# A nanobody against a Pontibacter STAS/SEC14 domain-containing protein

The target, a STAS/SEC14 domain-containing protein from Pontibacter: MILYENGFIRLEYDASTDLLYVDGPDVQEYALLRVYEASNIIVGAIGKYNIKRLLIDSSETIVDISHEDYKVVMNQFTRDLMKTSLQKVVRVATSDAARESGVEKYVKQVSQSAKPSLAFQNFTSRAAAIAWLRAE

The starting nanobody: QVQLQESGGGLVQAGGSLRLSCAASGSISDYGFVTWYRQAPGKQREWVATMVSEDRLFYASSVEGRFTLSRDNAKNTVYLQMNSLKPEDTAVYYCNLNQDLEHYWGQGTQVTVSS

The predicted pose of the binder on its target:
Amino acid sequence: MILYENGFIRLEYDASTDLLYVDGPDVQEYALLRVYEASNIIVGAIGKYNIKRLLIDSSETIVDISHEDYKVVMNQFTRDLMKTSLQKVVRVATSDAARESGVEKYVKQVSQSAKPSLAFQNFTSRAAAIAWLRAE
Amino acid sequence: QVQLQESGGGLVQAGGSLRLSCAASGSISDYGFVTWYRQAPGKQREWVATMVSEDRLFYASSVEGRFTLSRDNAKNTVYLQMNSLKPEDTAVYYCNLNQDLEHYWGQGTQVTVSS
Repeated sequence: MILYENGFIRLEYDASTDLLYVDGPDVQEYALLRVYEASNIIVGAIGKYNIKRLLIDSSETIVDISHEDYKVVMNQFTRDLMKTSLQKVVRVATSDAARESGVEKYVKQVSQSAKPSLAFQNFTSRAAAIAWLRAE
Repeated sequence: QVQLQESGGGLVQAGGSLRLSCAASGSISDYGFVTWYRQAPGKQREWVATMVSEDRLFYASSVEGRFTLSRDNAKNTVYLQMNSLKPEDTAVYYCNLNQDLEHYWGQGTQVTVSS
């Protein structure tokens, strides 16, 4: 079921698995407000539908933002998610190691700080990510 | 249900200042976005400014440096301080709250800037 869609973000929900699929929106410095708007839409959908599991597929996402602003955006998003019913979040990353080098360390820090309310993991395989989300 | 009420509009000379208020009947959540729009007669509604959080404020290029967002959490109110006003700022100003996939609108407040 499509919960929300525009030219920037698409939210698809599978109620049978209680799993929200999001195509990760581009994260670009010149369009920072759109990034916050996308984050607000995701958080709003989780709150409205009491969603427990989130997959963000960032495998095709363009990331063109300063390291510092990326941390600020992701910290705000994580804090907002921790206020919802959400239990598990997974990000599907690109296999491009240069693009992922800073993100991996940040994901580890967020995973530790979000416990016990929110489990966070990063995968390069969508199938592995889905399997982890469905695991008890 | 959140209800919004704008206030603070009026008539002012060019170069003057006004402060608009957007008061909410319910709590504005930490992840709720407050946006100001304006609409002049015969024109489409125009984005003015968005408060994502107290630290994350965004402005249209036409108002940046002249308009400032702030909030008073105790009063459940967001403010738009408008300085160095120009005749082209004349419009009805609307407040919007976006949270939980819902949009809440105020009725608008008229701002008129005389030359």

The site was largely helical. The nanobody's CDR2 and framework Trp47 covered target Leu32, Leu33 and Tyr36, CDR1 reached from target Tyr36 across to Asp80 and Lys83, and CDR3 lay along target Ile41 to Lys48. Numbering is sequential along each chain and follows no antibody scheme.

All structures and outcomes here were computed, not measured. Each mutant was made from, and compared with, the best design so far, which I call the template.

## CDR1 and CDR3 along the central helix

F33Q replaced a CDR1 ring that rested on target Tyr36, Glu37 and Asn40. The mutant was predicted to perform far worse than the template. It could not be placed reliably on the target, but a flexible amide was probably a poor substitute for a broad, flat surface against the helix.

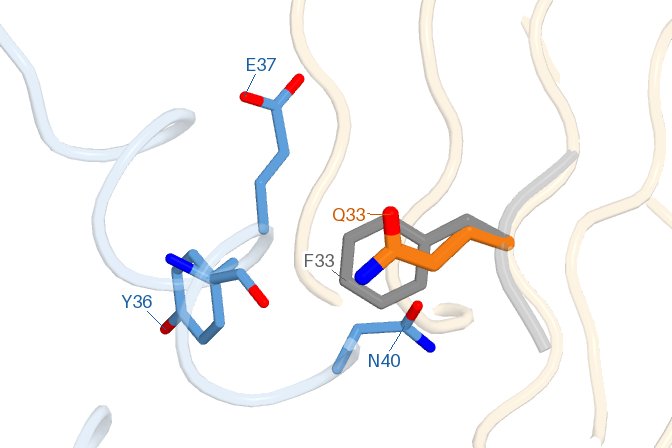
F33Q laid onto the template's pose, with the old side chain gray, the new one orange, and target Tyr36, Glu37 and Asn40 blue. In every panel, a dashed line is a polar contact in that particular model; the text counts only contacts that most of the models share.

D100Y changed a CDR3 aspartate that only grazed target Gly44 and Lys48. Predicted affinity improved, and this became the template. The tyrosine lay against target Gly47, where the absence of a side chain plausibly lets a ring approach the backbone. The gain came although binder Asp30, Phe33 and Arg56 lost their packing against target Lys83, Tyr36 and Val72, respectively.

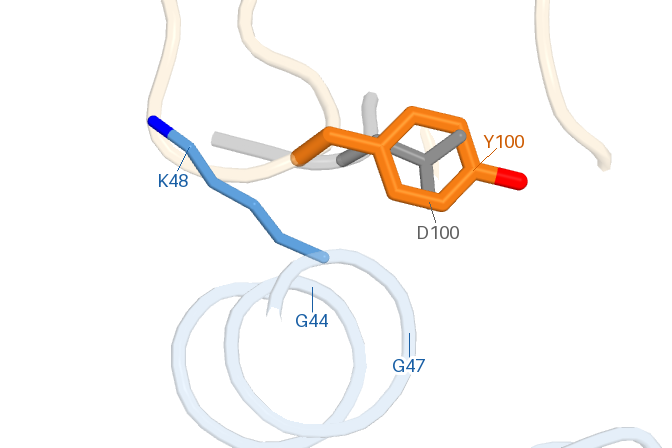
D100Y beside target Gly44, Gly47 and Lys48.

## CDR2 around target Leu33 and Tyr36

F58Y added a hydroxyl to a ring sitting on target Leu32, Leu33 and Tyr36. It was a large loss for predicted binding. No dependable pose emerged, though burying a polar group beside two leucines would be expected to carry a cost.

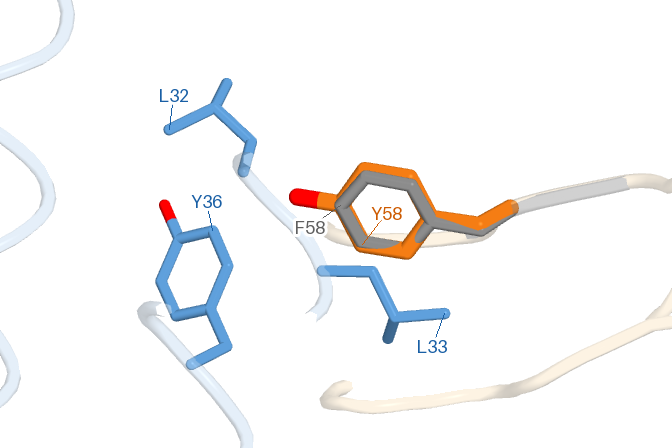
F58Y laid onto the template's pose, with target Leu32, Leu33 and Tyr36.

V52F enlarged a residue that touched only target Tyr36. It was predicted to leave the nanobody a better binder, and was carried forward. The ring spanned target Leu33, Tyr36 and Glu37, apparently filling space that valine left open. Elsewhere, binder Phe33 took over target Ile41 from binder Leu101, which reached target Leu3. Binder Tyr100 gained a backbone hydrogen bond to target Lys48, while binder Asp30 lost its salt bridge to target Lys83.

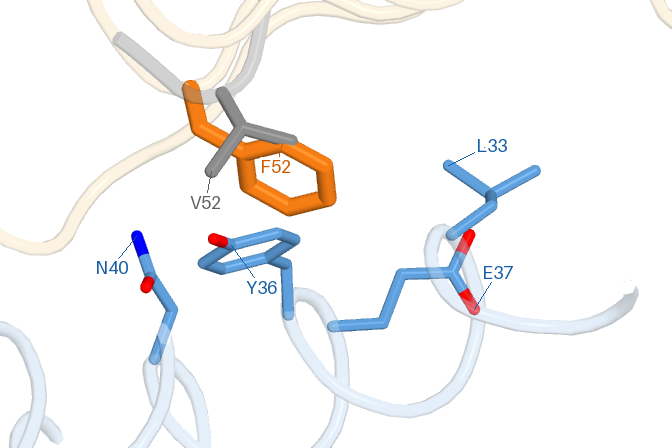
V52F with target Leu33, Tyr36, Glu37 and Asn40.

F52K put a lysine in place of that new ring over target Leu33, Tyr36 and Glu37. In the prediction it looked like a much worse binder, with no trustworthy pose. Any attraction to Glu37 presumably failed to repay the lost packing and the partial burial of a charge.

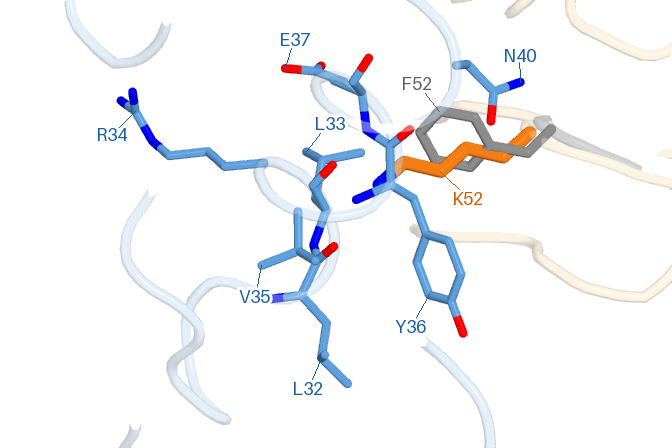
F52K laid onto the template's pose, with target Leu32 through Glu37 and Asn40.

F58Y was then tried with Phe52 in place, the original ring still contacting target Leu32, Leu33 and Tyr36. The mutant showed a loss of predicted affinity. Tyrosine kept Leu33 and Tyr36 but let go of Leu32, consistent with a hydroxyl fitting this greasy patch poorly. Binder Arg56 also came off target Tyr36, and the salt bridge from binder Glu102 to target Lys48 disappeared.

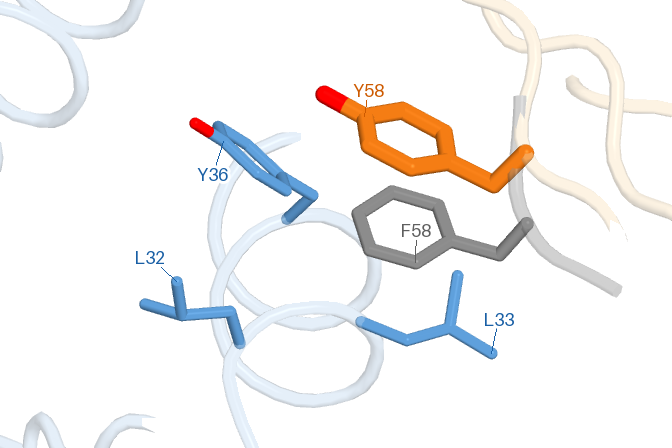
F58Y with target Leu32, Leu33 and Tyr36.

## CDR1 between the helices

Y31W altered a residue that lay against target Val43 and Asp80 and made a backbone hydrogen bond to target Asn40. The mutant was computed to perform far worse than the template. There was no reliable pose to inspect, so I can only suggest that the indole was too wide for this spot.

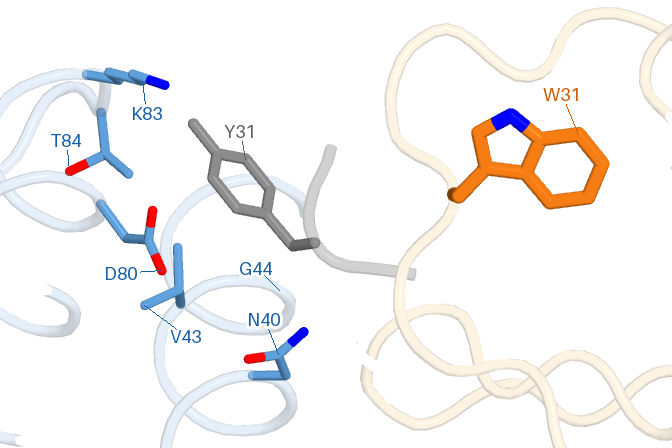
Y31W laid onto the template's pose, near target Asn40, Val43, Asp80 and Lys83.

## The CDR2 and CDR3 ends of the site

F58L swapped the ring on target Leu32, Leu33 and Tyr36 for a smaller hydrophobic side chain. Predicted affinity was reduced. Leucine missed Leu32, suggesting that it covered too little of the patch in this template. Binder Arg56 gained a salt bridge to target Asp80, but in CDR3, Tyr100 left target Gly44 and Glu102 lost its salt bridge.

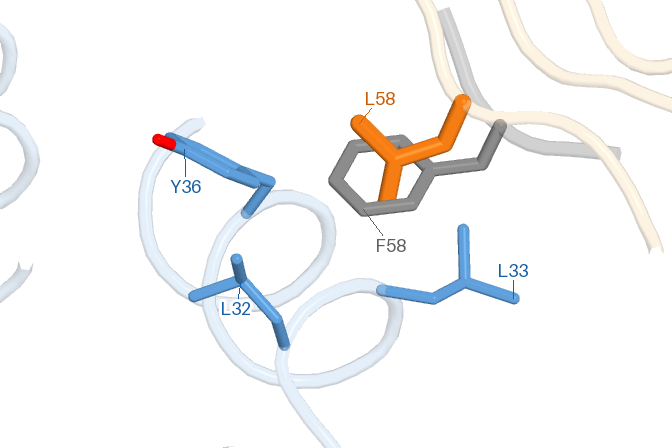
F58L with target Leu32, Leu33 and Tyr36.

L101F enlarged a CDR3 leucine nestled between target strand residues Leu3 and Tyr4 and helix residues Ala45 and Tyr49. It was a heavy loss for modelled binding. The ring traded Leu3 for target Ile41, which binder Phe33 gave up, and binder Tyr100 lost both target Gly44 and its backbone hydrogen bond. The extra bulk seems to have unsettled its neighbours, and new contacts from binder Tyr31, Phe52 and Arg56 did not compensate.

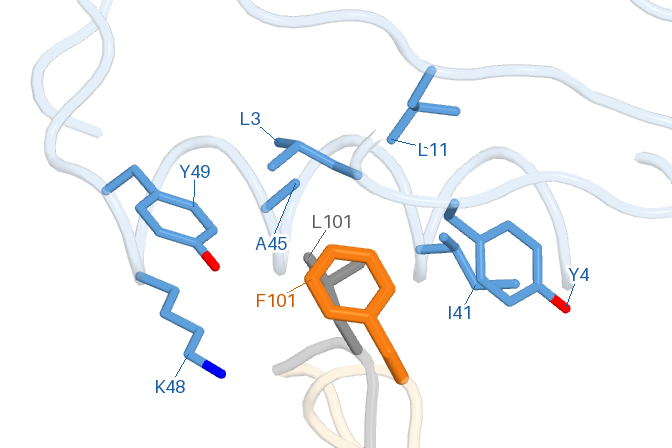
L101F among target Leu3, Tyr4, Ile41, Ala45 and Tyr49.

Y100I removed the tyrosine that, in this template, leaned on target Gly44 and Lys48, with a backbone hydrogen bond to the latter. It was predicted to leave a far poorer binder. Isoleucine kept only the packing against Lys48, and binder Glu102 lost its salt bridge. A short, branched side chain probably cannot lie along this flat stretch as a ring can.

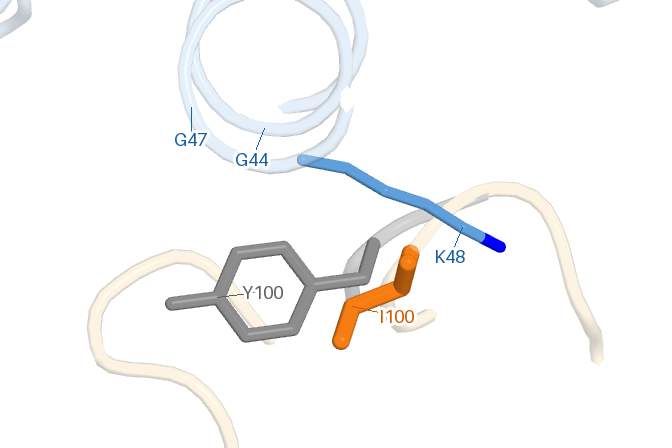
Y100I with target Gly44, Gly47 and Lys48.

F58Q introduced an amide where the ring met target Leu32, Leu33 and Tyr36. The modelled mutant looked like a much worse binder. Glutamine touched only Tyr36, as one might expect of a polar group offered two leucines. Again binder Tyr100 left target Gly44 and the Glu102 salt bridge broke.

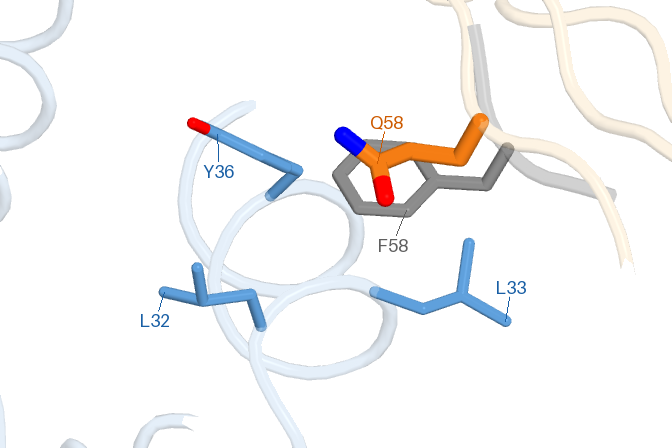
F58Q with target Leu32, Leu33 and Tyr36.

R56I replaced a CDR2 arginine that lay across target Tyr36 and Gln76 and hydrogen-bonded to target Asn40. The mutant showed a gain in predicted affinity and became the template. Isoleucine kept both packing partners, although target Asn40 lost its hydrogen bonds to this position and to binder Tyr31. Perhaps a compact side chain supplied the useful packing without the cost of ordering and desolvating an arginine.

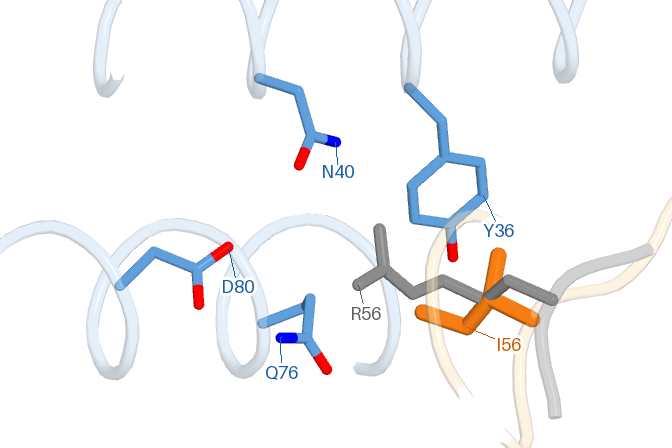
R56I with target Tyr36, Asn40, Gln76 and Asp80.

F58L was repeated alongside Ile56, with Phe58 again starting on target Leu32, Leu33 and Tyr36. It was predicted to perform about on par with the template, and was not kept. This time leucine reached all three residues, which may explain why it was tolerated even though binder Glu102 lost its salt bridge.

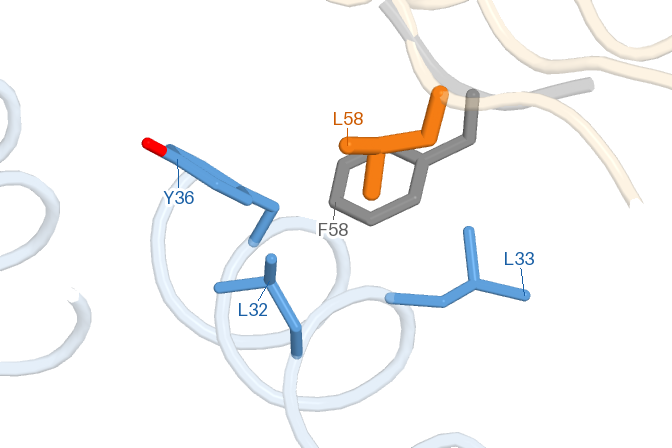
F58L beside target Leu32, Leu33 and Tyr36.

L101I moved the branch point of a side chain then touching target Leu3, Tyr4 and Ala45. Predicted affinity was essentially unchanged, and the template stayed. Isoleucine retained only Tyr4, and the pose shifted. Among other exchanges, binder Tyr31 left target Asp80 for Gly47 and regained its bond to Asn40, while binder Tyr100 hydrogen-bonded to the backbone of target Leu3 and lost its bond to Lys48. These changes may have roughly cancelled.

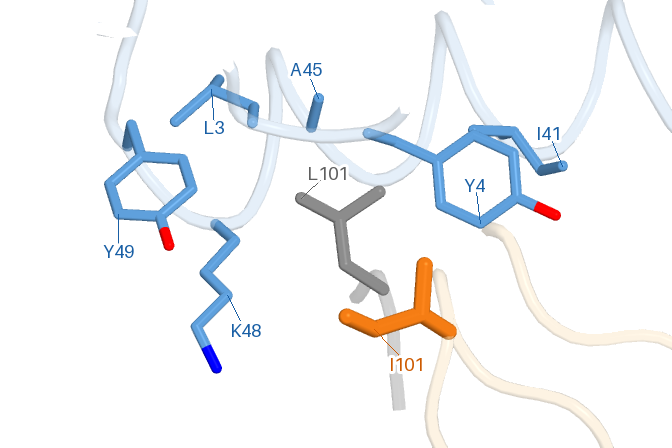
L101I among target Leu3, Tyr4, Ile41, Ala45 and Tyr49.

I56F put a ring where isoleucine met target Tyr36 and Gln76. It was a large loss for predicted binding. Phenylalanine touched the same residues, and binder Tyr31 added target Thr84, so the contacts do not explain the result.

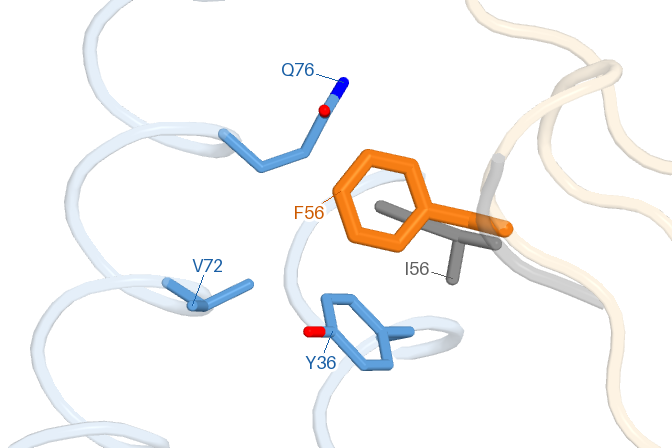
I56F with target Tyr36, Val72 and Gln76.

N98K lengthened a CDR3 residue that just brushed target Ile41. It was predicted to make the nanobody a much poorer binder. Lysine pressed against Ile41, while binder Tyr100 lost its backbone hydrogen bond and binder Leu101 lost target Tyr4. A charge against a hydrophobic side chain was probably unfavourable, and may have disturbed the loop.

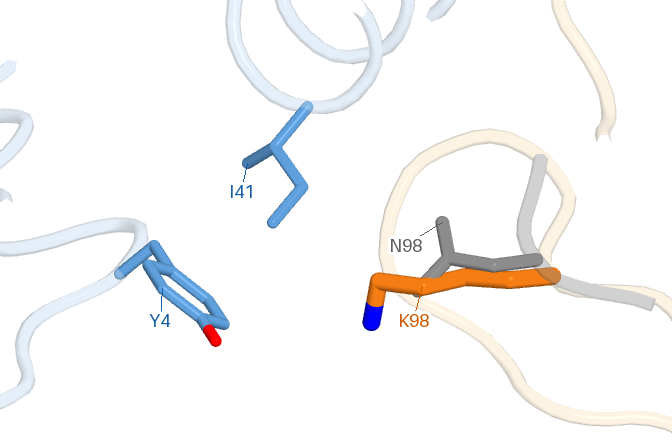
N98K with target Tyr4 and Ile41.

F58Y was tried in the Ile56 template, where the ring still covered target Leu32, Leu33 and Tyr36. In the prediction it looked like a far worse binder. Tyrosine kept all three partners, and the only contact lost was between binder Leu101 and target Leu3. That hardly explains so large a drop, though the cost of burying the hydroxyl remains a plausible cause.

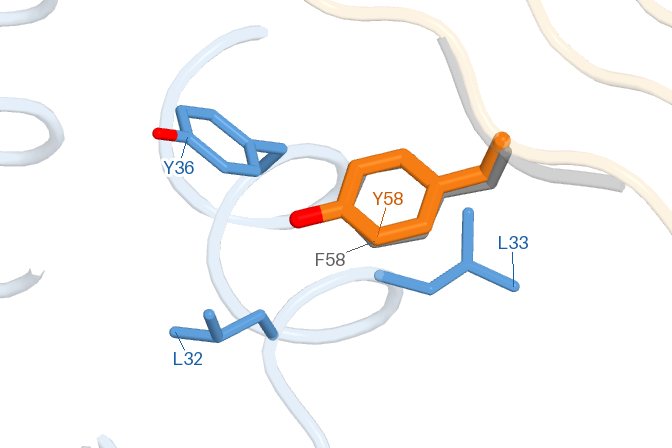
F58Y beside target Leu32, Leu33 and Tyr36.

## The whole interface

The best design was D100Y+V52F+R56I. It was predicted to bind far better than the starting nanobody, with moderate confidence in the modelled interface.

Its sequence: QVQLQESGGGLVQAGGSLRLSCAASGSISDYGFVTWYRQAPGKQREWVATMFSEDILFYASSVEGRFTLSRDNAKNTVYLQMNSLKPEDTAVYYCNLNQYLEHYWGQGTQVTVSS

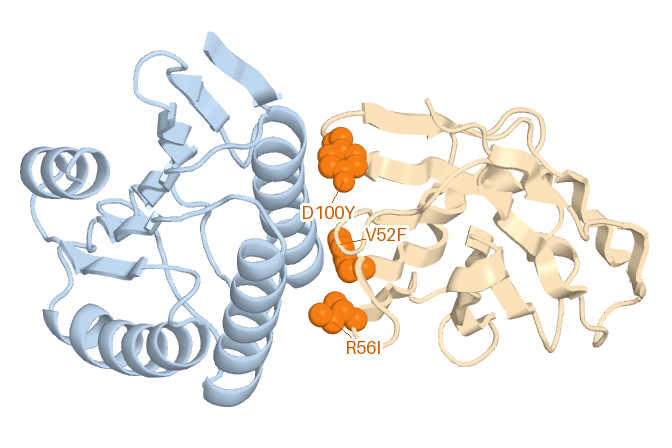
The final complex, with the target pale blue, the binder pale orange and the side chains of D100Y+V52F+R56I as orange spheres.

Around target Leu32, Leu33 and Tyr36, the predictions favoured a hydrophobic CDR2 surface: Phe52, Phe58 and a compact Ile56, supported by binder Trp47 and Thr50. Leucine could stand in at 58 only in the template carrying Ile56. In CDR1, they favoured keeping Phe33 on the central helix and Tyr31 against target Val43 and Asp80.

In CDR3, they favoured an aromatic Tyr100 over target Gly44, Gly47 and Lys48, and leucine or isoleucine at 101 beside target Tyr4. Binder Glu102 paired with target Lys48, although one mutant lost that bridge at no evident cost.

They disfavoured glutamine at binder positions 33 and 58, a hydroxyl on the ring at 58, lysine at 52 or 98, and isoleucine at 100. Added bulk was no general remedy: rings improved predicted binding at 52 and 100, where small residues had made little contact, but tryptophan at 31 and phenylalanine at 56 or 101 sharply reduced it.